# Fitting a minibinder to an AraC-type transcriptional regulator

The site posed a mixed chemical problem: a mostly helical surface where positively charged arginines lay among aromatic, aliphatic and small polar side chains. A binder had to accommodate charges and nonpolar patches together. The target was an alphaproteobacterial transcriptional regulator containing an amidase domain and an AraC-type DNA-binding helix-turn-helix domain, and the binder had 64 residues. All structures and effects on binding were computational predictions, not measurements.

Target sequence: MPMDETGWSALHDHGKDCSQAPASRVRGNASNARCADFVHLVRDRHSGIEAVTAQFHGHAYDMHSHDEWLVGVTHAGVQDFFCRGQRRQSTAGRVILIEPGERHDGQAVHEKGFRYSMLYLPQSWLREEMGGWDADIGFRQTLADDRQLGEAIAAACRAIISAAPRLAADAARDRVVEQLRQHLGRGARPAPAVISPVAERAMDYIQAHYDEPFSLEDLAHAAGATDRFQLSRTFRRRFGTSPHACLVEVRLTKARAMLRSAVPPAEAAFASGFADQSHLGRWFRRAYGLTPAAYRLGCTNVPDGEVTVE

Starting binder: MKDVFTFIDRTLADLDRGELTDGQRRILGVEDPSKYSNSALIERMHDGFEAMSDEELREFLERN

Predicted structure:
Amino acid sequence: MPMDETGWSALHDHGKDCSQAPASRVRGNASNARCADFVHLVRDRHSGIEAVTAQFHGHAYDMHSHDEWLVGVTHAGVQDFFCRGQRRQSTAGRVILIEPGERHDGQAVHEKGFRYSMLYLPQSWLREEMGGWDADIGFRQTLADDRQLGEAIAAACRAIISAAPRLAADAARDRVVEQLRQHLGRGARPAPAVISPVAERAMDYIQAHYDEPFSLEDLAHAAGATDRFQLSRTFRRRFGTSPHACLVEVRLTKARAMLRSAVPPAEAAFASGFADQSHLGRWFRRAYGLTPAAYRLGCTNVPDGEVTVE
Amino acid sequence: MKDVFTFIDRTLADLDRGELTDGQRRILGVEDPSKYSNSALIERMHDGFEAMSDEELREFLERN
Repeated sequence: MPMDETGWSALHDHGKDCSQAPASRVRGNASNARCADFVHLVRDRHSGIEAVTAQFHGHAYDMHSHDEWLVGVTHAGVQDFFCRGQRRQSTAGRVILIEPGERHDGQAVHEKGFRYSMLYLPQSWLREEMGGWDADIGFRQTLADDRQLGEAIAAACRAIISAAPRLAADAARDRVVEQLRQHLGRGARPAPAVISPVAERAMDYIQAHYDEPFSLEDLAHAAGATDRFQLSRTFRRRFGTSPHACLVEVRLTKARAMLRSAVPPAEAAFASGFADQSHLGRWFRRAYGLTPAAYRLGCTNVPDGEVTVE
Repeated sequence: MKDVFTFIDRTLADLDRGELTDGQRRILGVEDPSKYSNSALIERMHDGFEAMSDEELREFLERN
């Protein structure tokens, strides 16, 4: 059977046919899609790499960040994204490179949409595969014309999604690492020019208290801000986003990690600081393009509502 | 209870349900909020709050 760019063979146990995308895929409502939008995610448990194939015809992702290195290739259409202070457009064959912690979004430009593959590479995994490096290594650019890397990304995505034999999967990942080297460099992303102790203390407070309710006033006090205006201005100047948006992003990151460990969505919602599962679901879907349940299933193959105790 | 973070969360949930109040619509300041990303709407609400004095903000949050 021919392997398409999305690695349809990784879905072979799901070849028990449903004419719809697997449950892990995000569905727009019926009025939003002629060709359904989807996000299909499979995590390789050995490396922790998440392989994604996705299609969108409109808004795809709210502004967010990941703890992983993101390397992707656009297969069709125009993939529009914001990163490093600029909107960029990736067309077929172009490669998207986003560092851990870099905020970005995603959307279609035209009604025909876009389709792409993405690898989410764990930081420790990539560092080890590269033989170690200084903490200042990053991507030189967020968008590159590199056909060999694009093909390597697509092949690695197919291998993970199809559950290819270990040797073939390892070879595909090694090729990505090999082709990625020329895009990494010392000091590729400059340090922020502005230092703000208030903004830094506010970020520290958010990271320490994300799972608790607190007010903007509580945050301003903890940060040593003179008032909420100073907090908001300095935080947005330093981090490019509001304190509330940052809090939600931190909560989402924590929930995502719990879901990878098979924590049920309702428990992940409360443990990460969301009011309930619906609250988590609304934000999670807008940031990552799929539901918490679909993400948990794609990472662990554990149906929603069950916990693997061993 | 009545604070900016809770108001923002409630406003975005109410938008998903099509149930925005006049106060929520006013602080968002756009004709059709559903055309905007959550990030853009959050930034707009913060801009509105920054335009208020502390007393105005307290009154706004109590009323809305």

Initially, the binder's first helix set Phe5 against target Phe214, Ser215, Leu216, His244 and Leu247, and Leu12 against target Trp283. In its third helix, Glu43, Asp47 and Glu50 formed salt bridges with target Arg236, while its fourth helix met target Arg228. Every change below was made in the binder, starting from the best design so far.

## Step 1: Asp9→His and Leu57→Trp

The predicted effect of Asp9→His with Leu57→Trp on binding was unfavorable. Asp9, in the first helix, had hydrogen-bonded to target His244, and Leu57, in the fourth, had rested against target Arg228. The variant could not be placed reliably, so neither the lost acid nor the added bulk could be singled out.

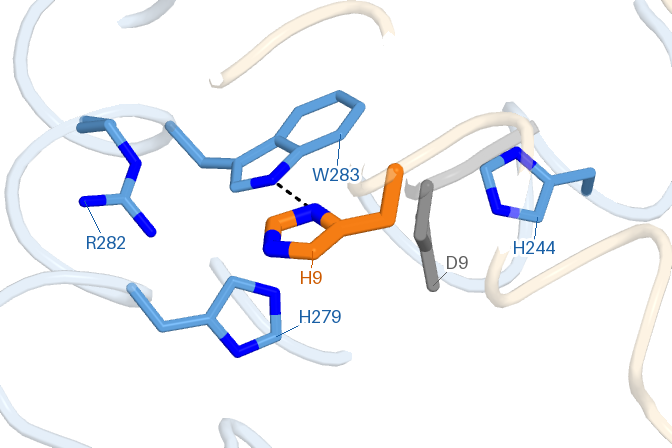
Asp9→His, with the old side chain gray, the new one orange, and target His244, His279, Arg282 and Trp283 blue. Here and below, any dashes link polar atoms that lie close in one sampled model; the discussion ignores those that don't recur across predictions.

## Step 2: Asn38→Asp, Ser39→Phe and Phe49→Tyr

Against the target, the form with Asn38→Asp, Ser39→Phe and Phe49→Tyr, all in the third helix, was predicted to perform about as well as the starting design. Asp38 replaced a hydrogen bond to target Arg286 with salt bridges to Arg282 and Arg286, but sat near the target's negative Asp62. Phe39 lay against target Met63 and Trp283, where serine had only grazed Met63, and Tyr49 kept the backbone hydrogen bond to target Arg228. Repulsion may have offset the added contacts, and the changes were not kept.

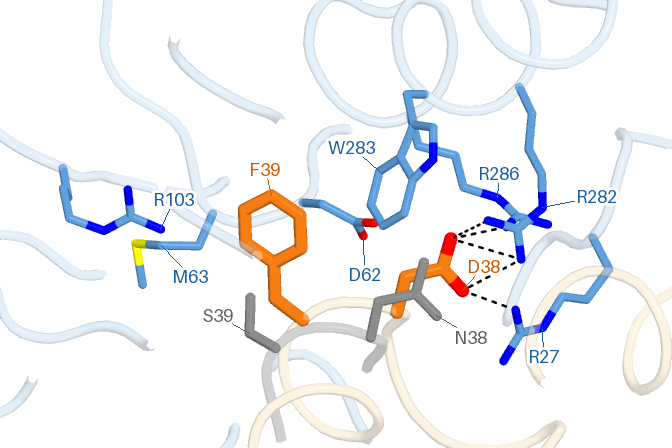
Asn38→Asp and Ser39→Phe, with target Asp62, Met63, Arg282, Trp283 and Arg286.

## Step 3: Asp9→His, Glu50→Asn and Leu57→Tyr

Within the binder, Asp9→His, Glu50→Asn and Leu57→Tyr decreased the predicted affinity. Glu50 had touched target Phe229, hydrogen-bonded to Ser232 and paired with Arg236. A shorter, neutral asparagine could not supply that salt bridge, but the side chains facing target His244 and Arg228 also changed, and no dependable structure emerged to separate the effects.

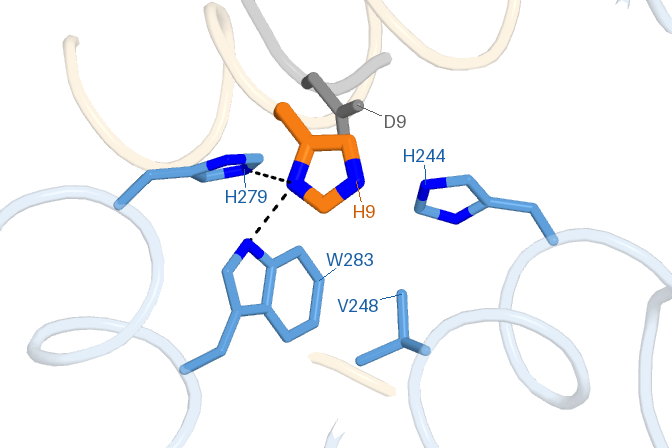
Asp9→His beside target His244, Val248, His279 and Trp283.

## Step 4: Asp16→Lys, Asn38→Ser and His46→Asn

Asp16→Lys, Asn38→Ser and His46→Asn came out as a computed regression from the starting design. Asp16, in the first helix, had formed a salt bridge with target Arg282, which lysine would tend to repel. The other changes shortened side chains that had met target Trp283 and Arg286 (Asn38) and Ser242 (His46). Any of these could have mattered, as the new binding mode was uncertain.

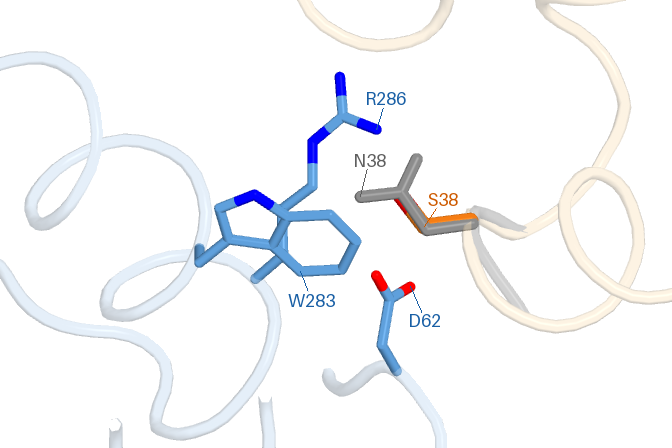
Asn38→Ser, laid onto the earlier design's pose, with target Asp62, Trp283 and Arg286.

## Step 5: Asp9→Glu and Ser37→Asp

As a result of Asp9→Glu and Ser37→Asp, predicted affinity increased. Where Asp9 had hydrogen-bonded only to target His244, Glu9 bonded to His244, His279 and Trp283. Its extra methylene plausibly carried the carboxylate within reach of more ring nitrogens. In a binder loop, Asp37 pressed against target Asp62 despite their like charges. The binder also shifted, bringing its Ile42 against target His244. Glu9 looked the likelier contributor, although it was not tested alone, and both changes were carried forward.

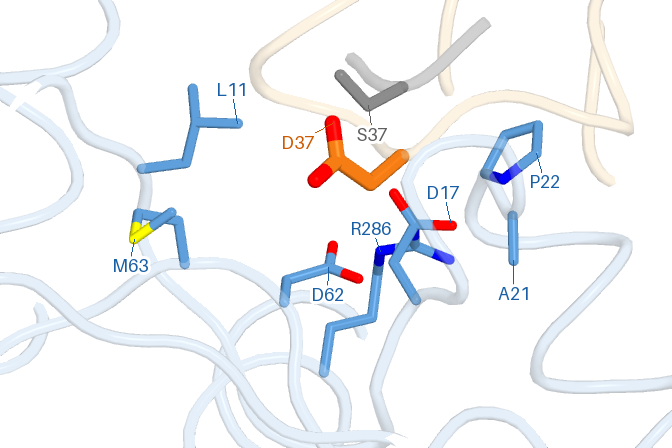
Ser37→Asp near target Asp62, Met63 and Arg286.

## Step 6: Glu9→Asp and Asp37→Gly

For Glu9→Asp with Asp37→Gly, the computed effect on binding was unfavorable. The shorter acid kept its hydrogen bond to target His244 but lost His279 and Trp283, while Gly37 only brushed target His59, Asp62 and Arg286. The binder moved, and its Phe5 regained target Leu247. The result supported a need for reach at position 9, though glycine may also have loosened the loop.

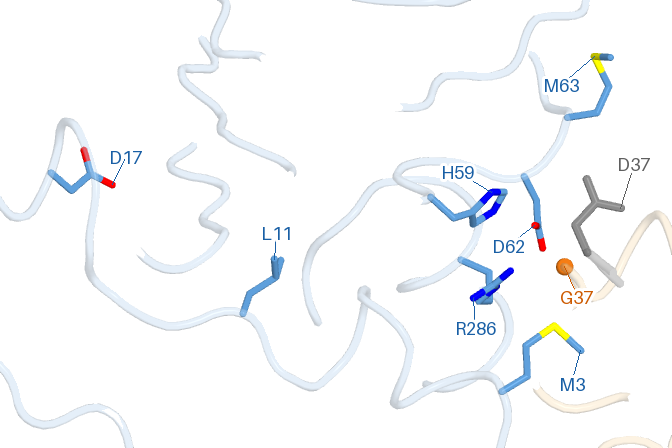
Asp37→Gly with target His59, Asp62, Met63 and Arg286.

## Step 7: Leu15→Ile, Asp37→Leu and Asp54→His

The form carrying Leu15→Ile, Asp37→Leu and Asp54→His was predicted to perform far worse than the best design so far. Leu15 had scarcely reached target Arg27, and Asp37 had adjoined target Asp62. Asp54, in the fourth helix, had made a salt bridge with target Arg228. Losing that pairing was a plausible cost, but there was no trustworthy complex to confirm it.

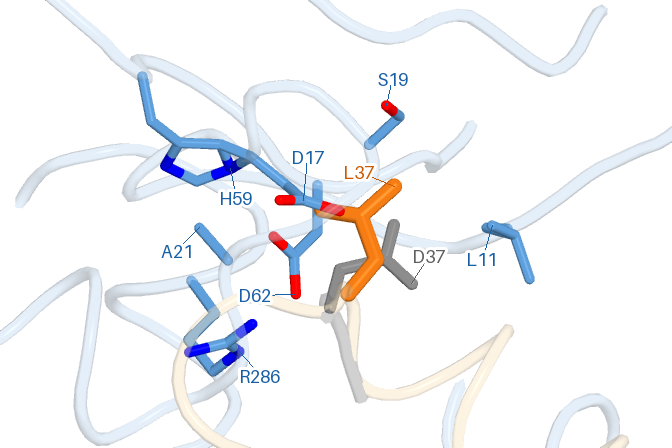
Asp37→Leu, superimposed on the earlier design's pose, with target His59, Asp62 and Arg286.

## Step 8: Phe5→Tyr and Phe49→Ala

Together, Phe5→Tyr and Phe49→Ala sharply decreased the modelled affinity and left the binder's position unresolved. Phe5 had nestled among target Phe214, Ser215, Leu216 and His244, where an added hydroxyl might be hard to bury. Phe49 had bonded to target Arg228 through its backbone, which alanine could also do, so any cost there may have involved the binder's own packing.

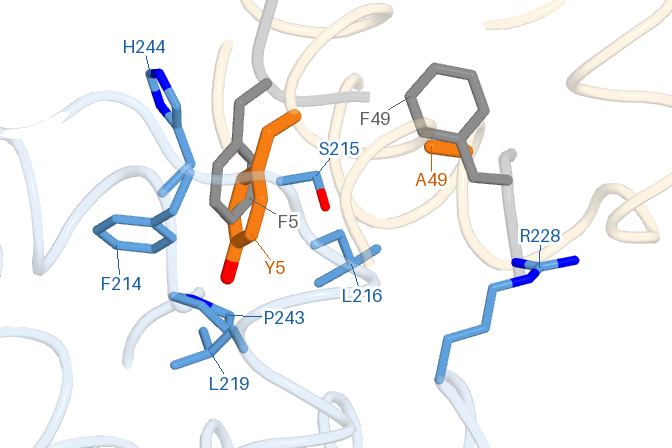
Phe5→Tyr and Phe49→Ala, laid onto the earlier design's pose, with target Phe214, Leu216, Arg228 and His244.

## Step 9: Asp37→Ala, Ala40→Leu and Glu43→Asn

Asp37→Ala, Ala40→Leu and Glu43→Asn amounted to a large predicted regression. In the third helix, Ala40 had made no lasting target contact, whereas Glu43 had paired with target Arg236 and hydrogen-bonded to the backbone of Ser242. Removing that long acid offered the most direct explanation, though the variant's own contacts could not be established.

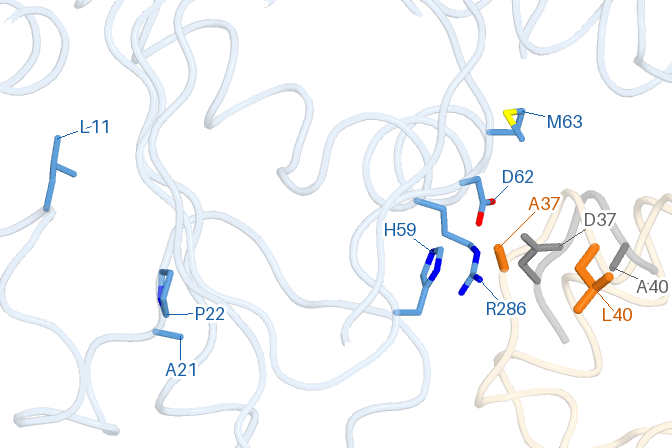
Asp37→Ala and Ala40→Leu with target His59, Asp62, Met63 and Arg286.

## Step 10: Glu9→Lys, Leu12→Val and Glu50→Gln

With Glu9→Lys, Leu12→Val and Glu50→Gln, computed affinity fell steeply. Lysine reversed the charge that had faced target His244, His279 and Trp283, valine shortened a side chain resting on Trp283, and glutamine neutralized a partner of target Arg236. No reliable placement was found, perhaps because a more positive binder face suited this arginine-rich surface poorly.

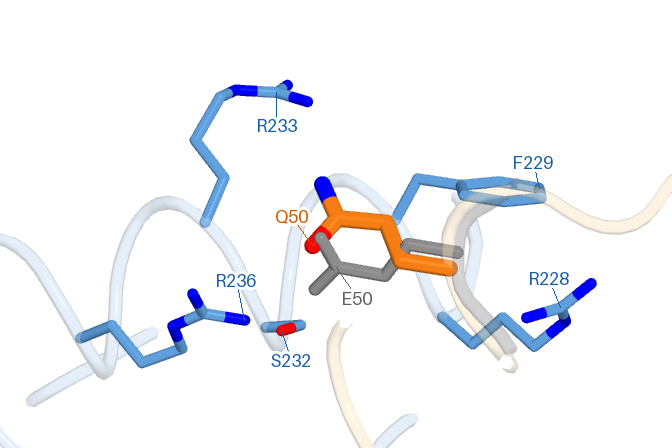
Glu50→Gln, overlaid on the earlier design's pose, with target Phe229, Ser232, Arg233 and Arg236.

## Step 11: Glu9→Gln and Tyr36→Ser

The modelled effect of Glu9→Gln with Tyr36→Ser on binding was unfavorable. Gln9 touched target His279 but made none of glutamate's hydrogen bonds. The shifted binder gained other contacts, including hydrogen bonds from the backbone of loop residue Ser36 to target Arg286 and from Glu43 to target Thr241, yet these did not compensate. Because glutamine matches glutamate in length, the result suggested that the carboxylate mattered as well as the reach.

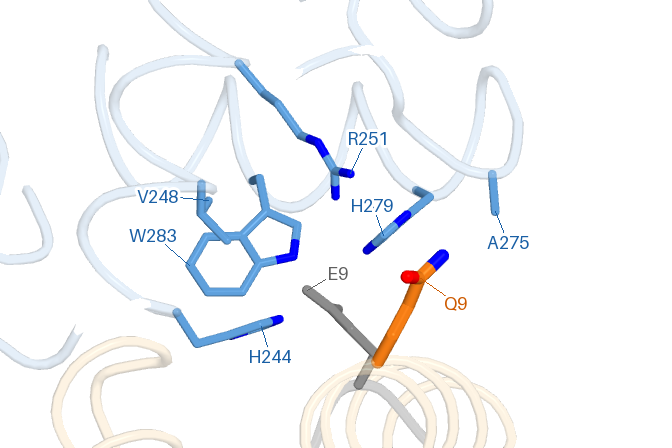
Glu9→Gln among target His244, His279 and Trp283.

## Step 12: Leu12→Pro and Ser34→Thr

Against the target, the form with Leu12→Pro and Ser34→Thr performed far worse in the prediction, with no well-defined binding mode. Leu12 had leaned on target Trp283, while loop residue Ser34 had no consistent target partner. Proline lacks the backbone amide hydrogen that a helix uses, so it may have distorted the segment carrying binder Phe5 and Glu9.

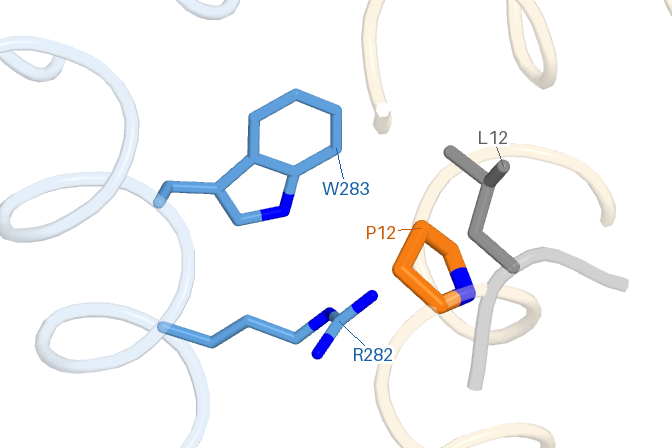
Leu12→Pro beside target Arg282 and Trp283.

## Step 13: Phe5→Tyr and Asp37→Glu

The Phe5→Tyr and Asp37→Glu changes greatly decreased the binder's expected affinity. Tyrosine again added a hydroxyl to the ring facing target Phe214 and Leu216, and glutamate lengthened an acid already close to target Asp62. Crowding and repulsion were both possible, but the complex was too uncertain to distinguish them.

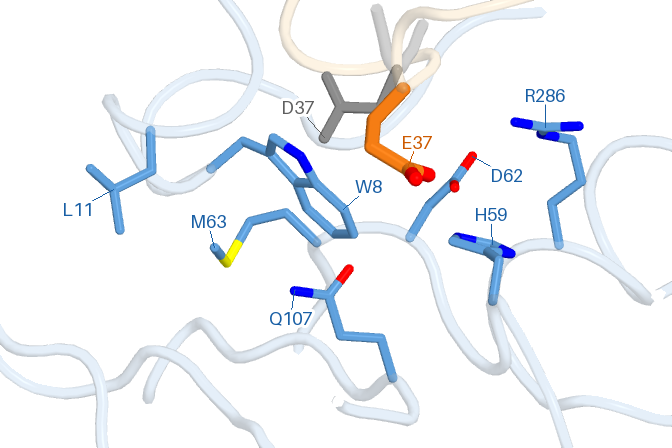
Asp37→Glu near target His59, Asp62, Met63 and Arg286.

## Step 14: Phe5→Tyr and Asp16→Tyr

Phe5→Tyr with Asp16→Tyr registered as a large computed regression, without a credible bound arrangement. In the best design so far, Asp16 had formed salt bridges with target Arg27 and Arg282, which tyrosine could not replace. Every variant containing Tyr5 had now fared far worse, casting suspicion on its hydroxyl, although another change always accompanied it.

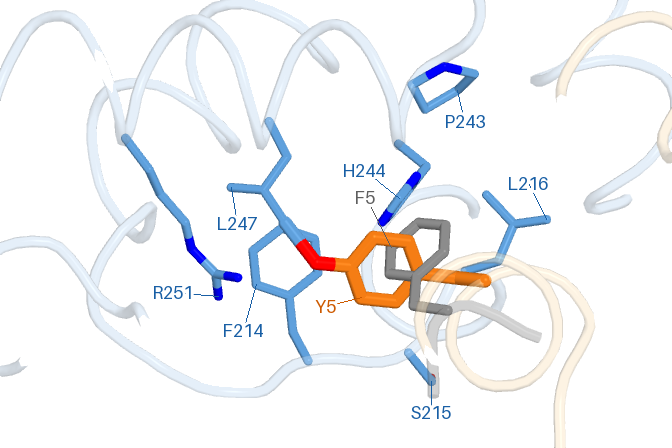
Phe5→Tyr among target Phe214, Ser215, Leu216, His244 and Leu247.

## Step 15: Ser34→Phe, Ser53→Gln and Leu57→Trp

Following Ser34→Phe, Ser53→Gln and Leu57→Trp, predicted affinity dropped markedly. Both serines lay in loops with little or no target contact, whereas Leu57 had lain against target Arg228. As in steps 1 and 3, an aromatic residue at position 57 coincided with a loss and an indeterminate complex, hinting that large rings fitted poorly there.

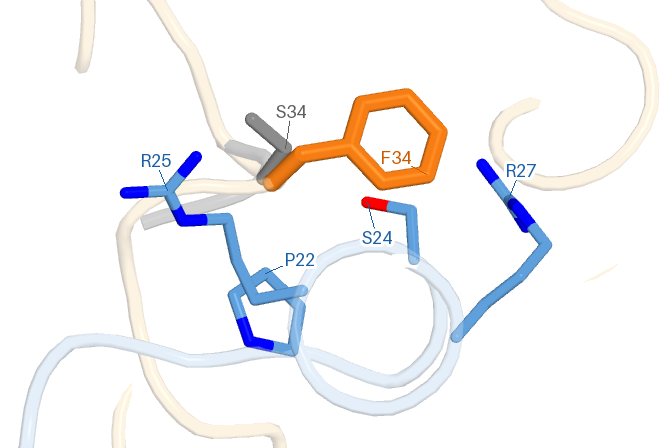
Ser34→Phe, laid onto the earlier design's pose, with target Pro22, Ser24, Arg25 and Arg27.

## Step 16: Asp37→Ser, Ile42→Val and His46→Phe

The form with Asp37→Ser, Ile42→Val and His46→Phe was predicted to perform far better than the best design so far. In the third helix, His46 had met only target Ser242, but Phe46 lay against Leu216, Ser232, Ser242, Pro243 and His244, suggesting that a larger, nonpolar ring filled this space better. Ser37 kept contact with target Asp62 without the like charge, and the smaller Val42 retained target His244 while giving up Trp283.

As the binder shifted, Phe5 regained target Leu247, and Glu43 added hydrogen bonds to target Thr241 and, through its backbone, Arg236. The credit could not be divided among the changes, and all were kept.

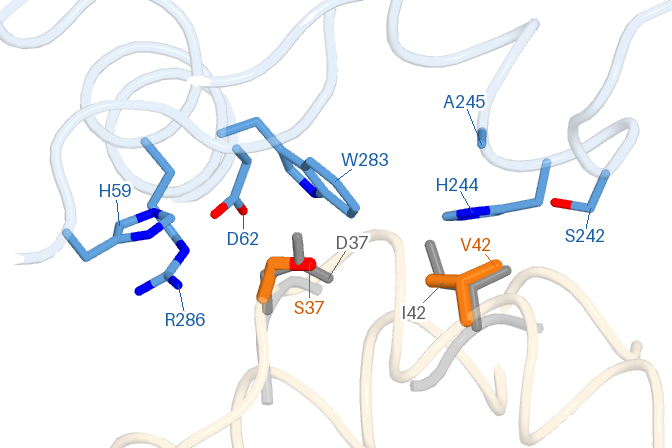
Asp37→Ser and Ile42→Val with target Asp62, Ser242, His244 and Trp283.

## The resulting design and what the target favored

Step 16 gave the best design overall, with a confidently modelled interface and far better predicted binding than the start. Position 37 had returned to serine, leaving Asp9→Glu, Ile42→Val and His46→Phe as the net changes.

Final binder: MKDVFTFIERTLADLDRGELTDGQRRILGVEDPSKYSNSALVERMFDGFEAMSDEELREFLERN

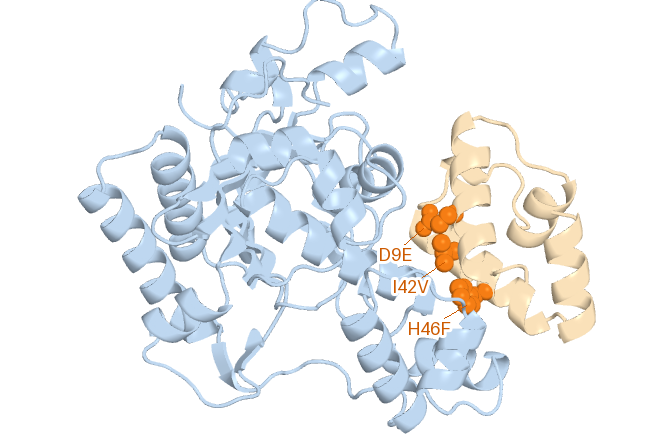
The whole final complex, with the target pale blue, the binder pale orange and the side chains that differ from the start as orange spheres.

The predictions favored a nonpolar center, with binder Phe5 and Phe46 both against target Leu216 and His244, supported by aliphatic side chains at binder positions 4, 8, 12 and 42. At binder position 9 they favored glutamate, apparently for both its length and its charge. In the final complex it hydrogen-bonded to target His244, His279 and Trp283 and also paired with Arg282.

Around that center, they favored acids facing arginines: binder Glu43, Asp47 and Glu50 at target Arg236, Glu50 also at Arg233, and Asp54, alongside Leu57, at target Arg228. Next to target Asp62, the best design carried a small, neutral serine at position 37, although aspartate had been tolerated.

The features to avoid, all inferred from combined changes, were tyrosine at binder position 5, a shorter, neutral or positive residue at 9, proline within the first helix, large aromatic rings at 57, and removal of the acids paired with the target's arginines.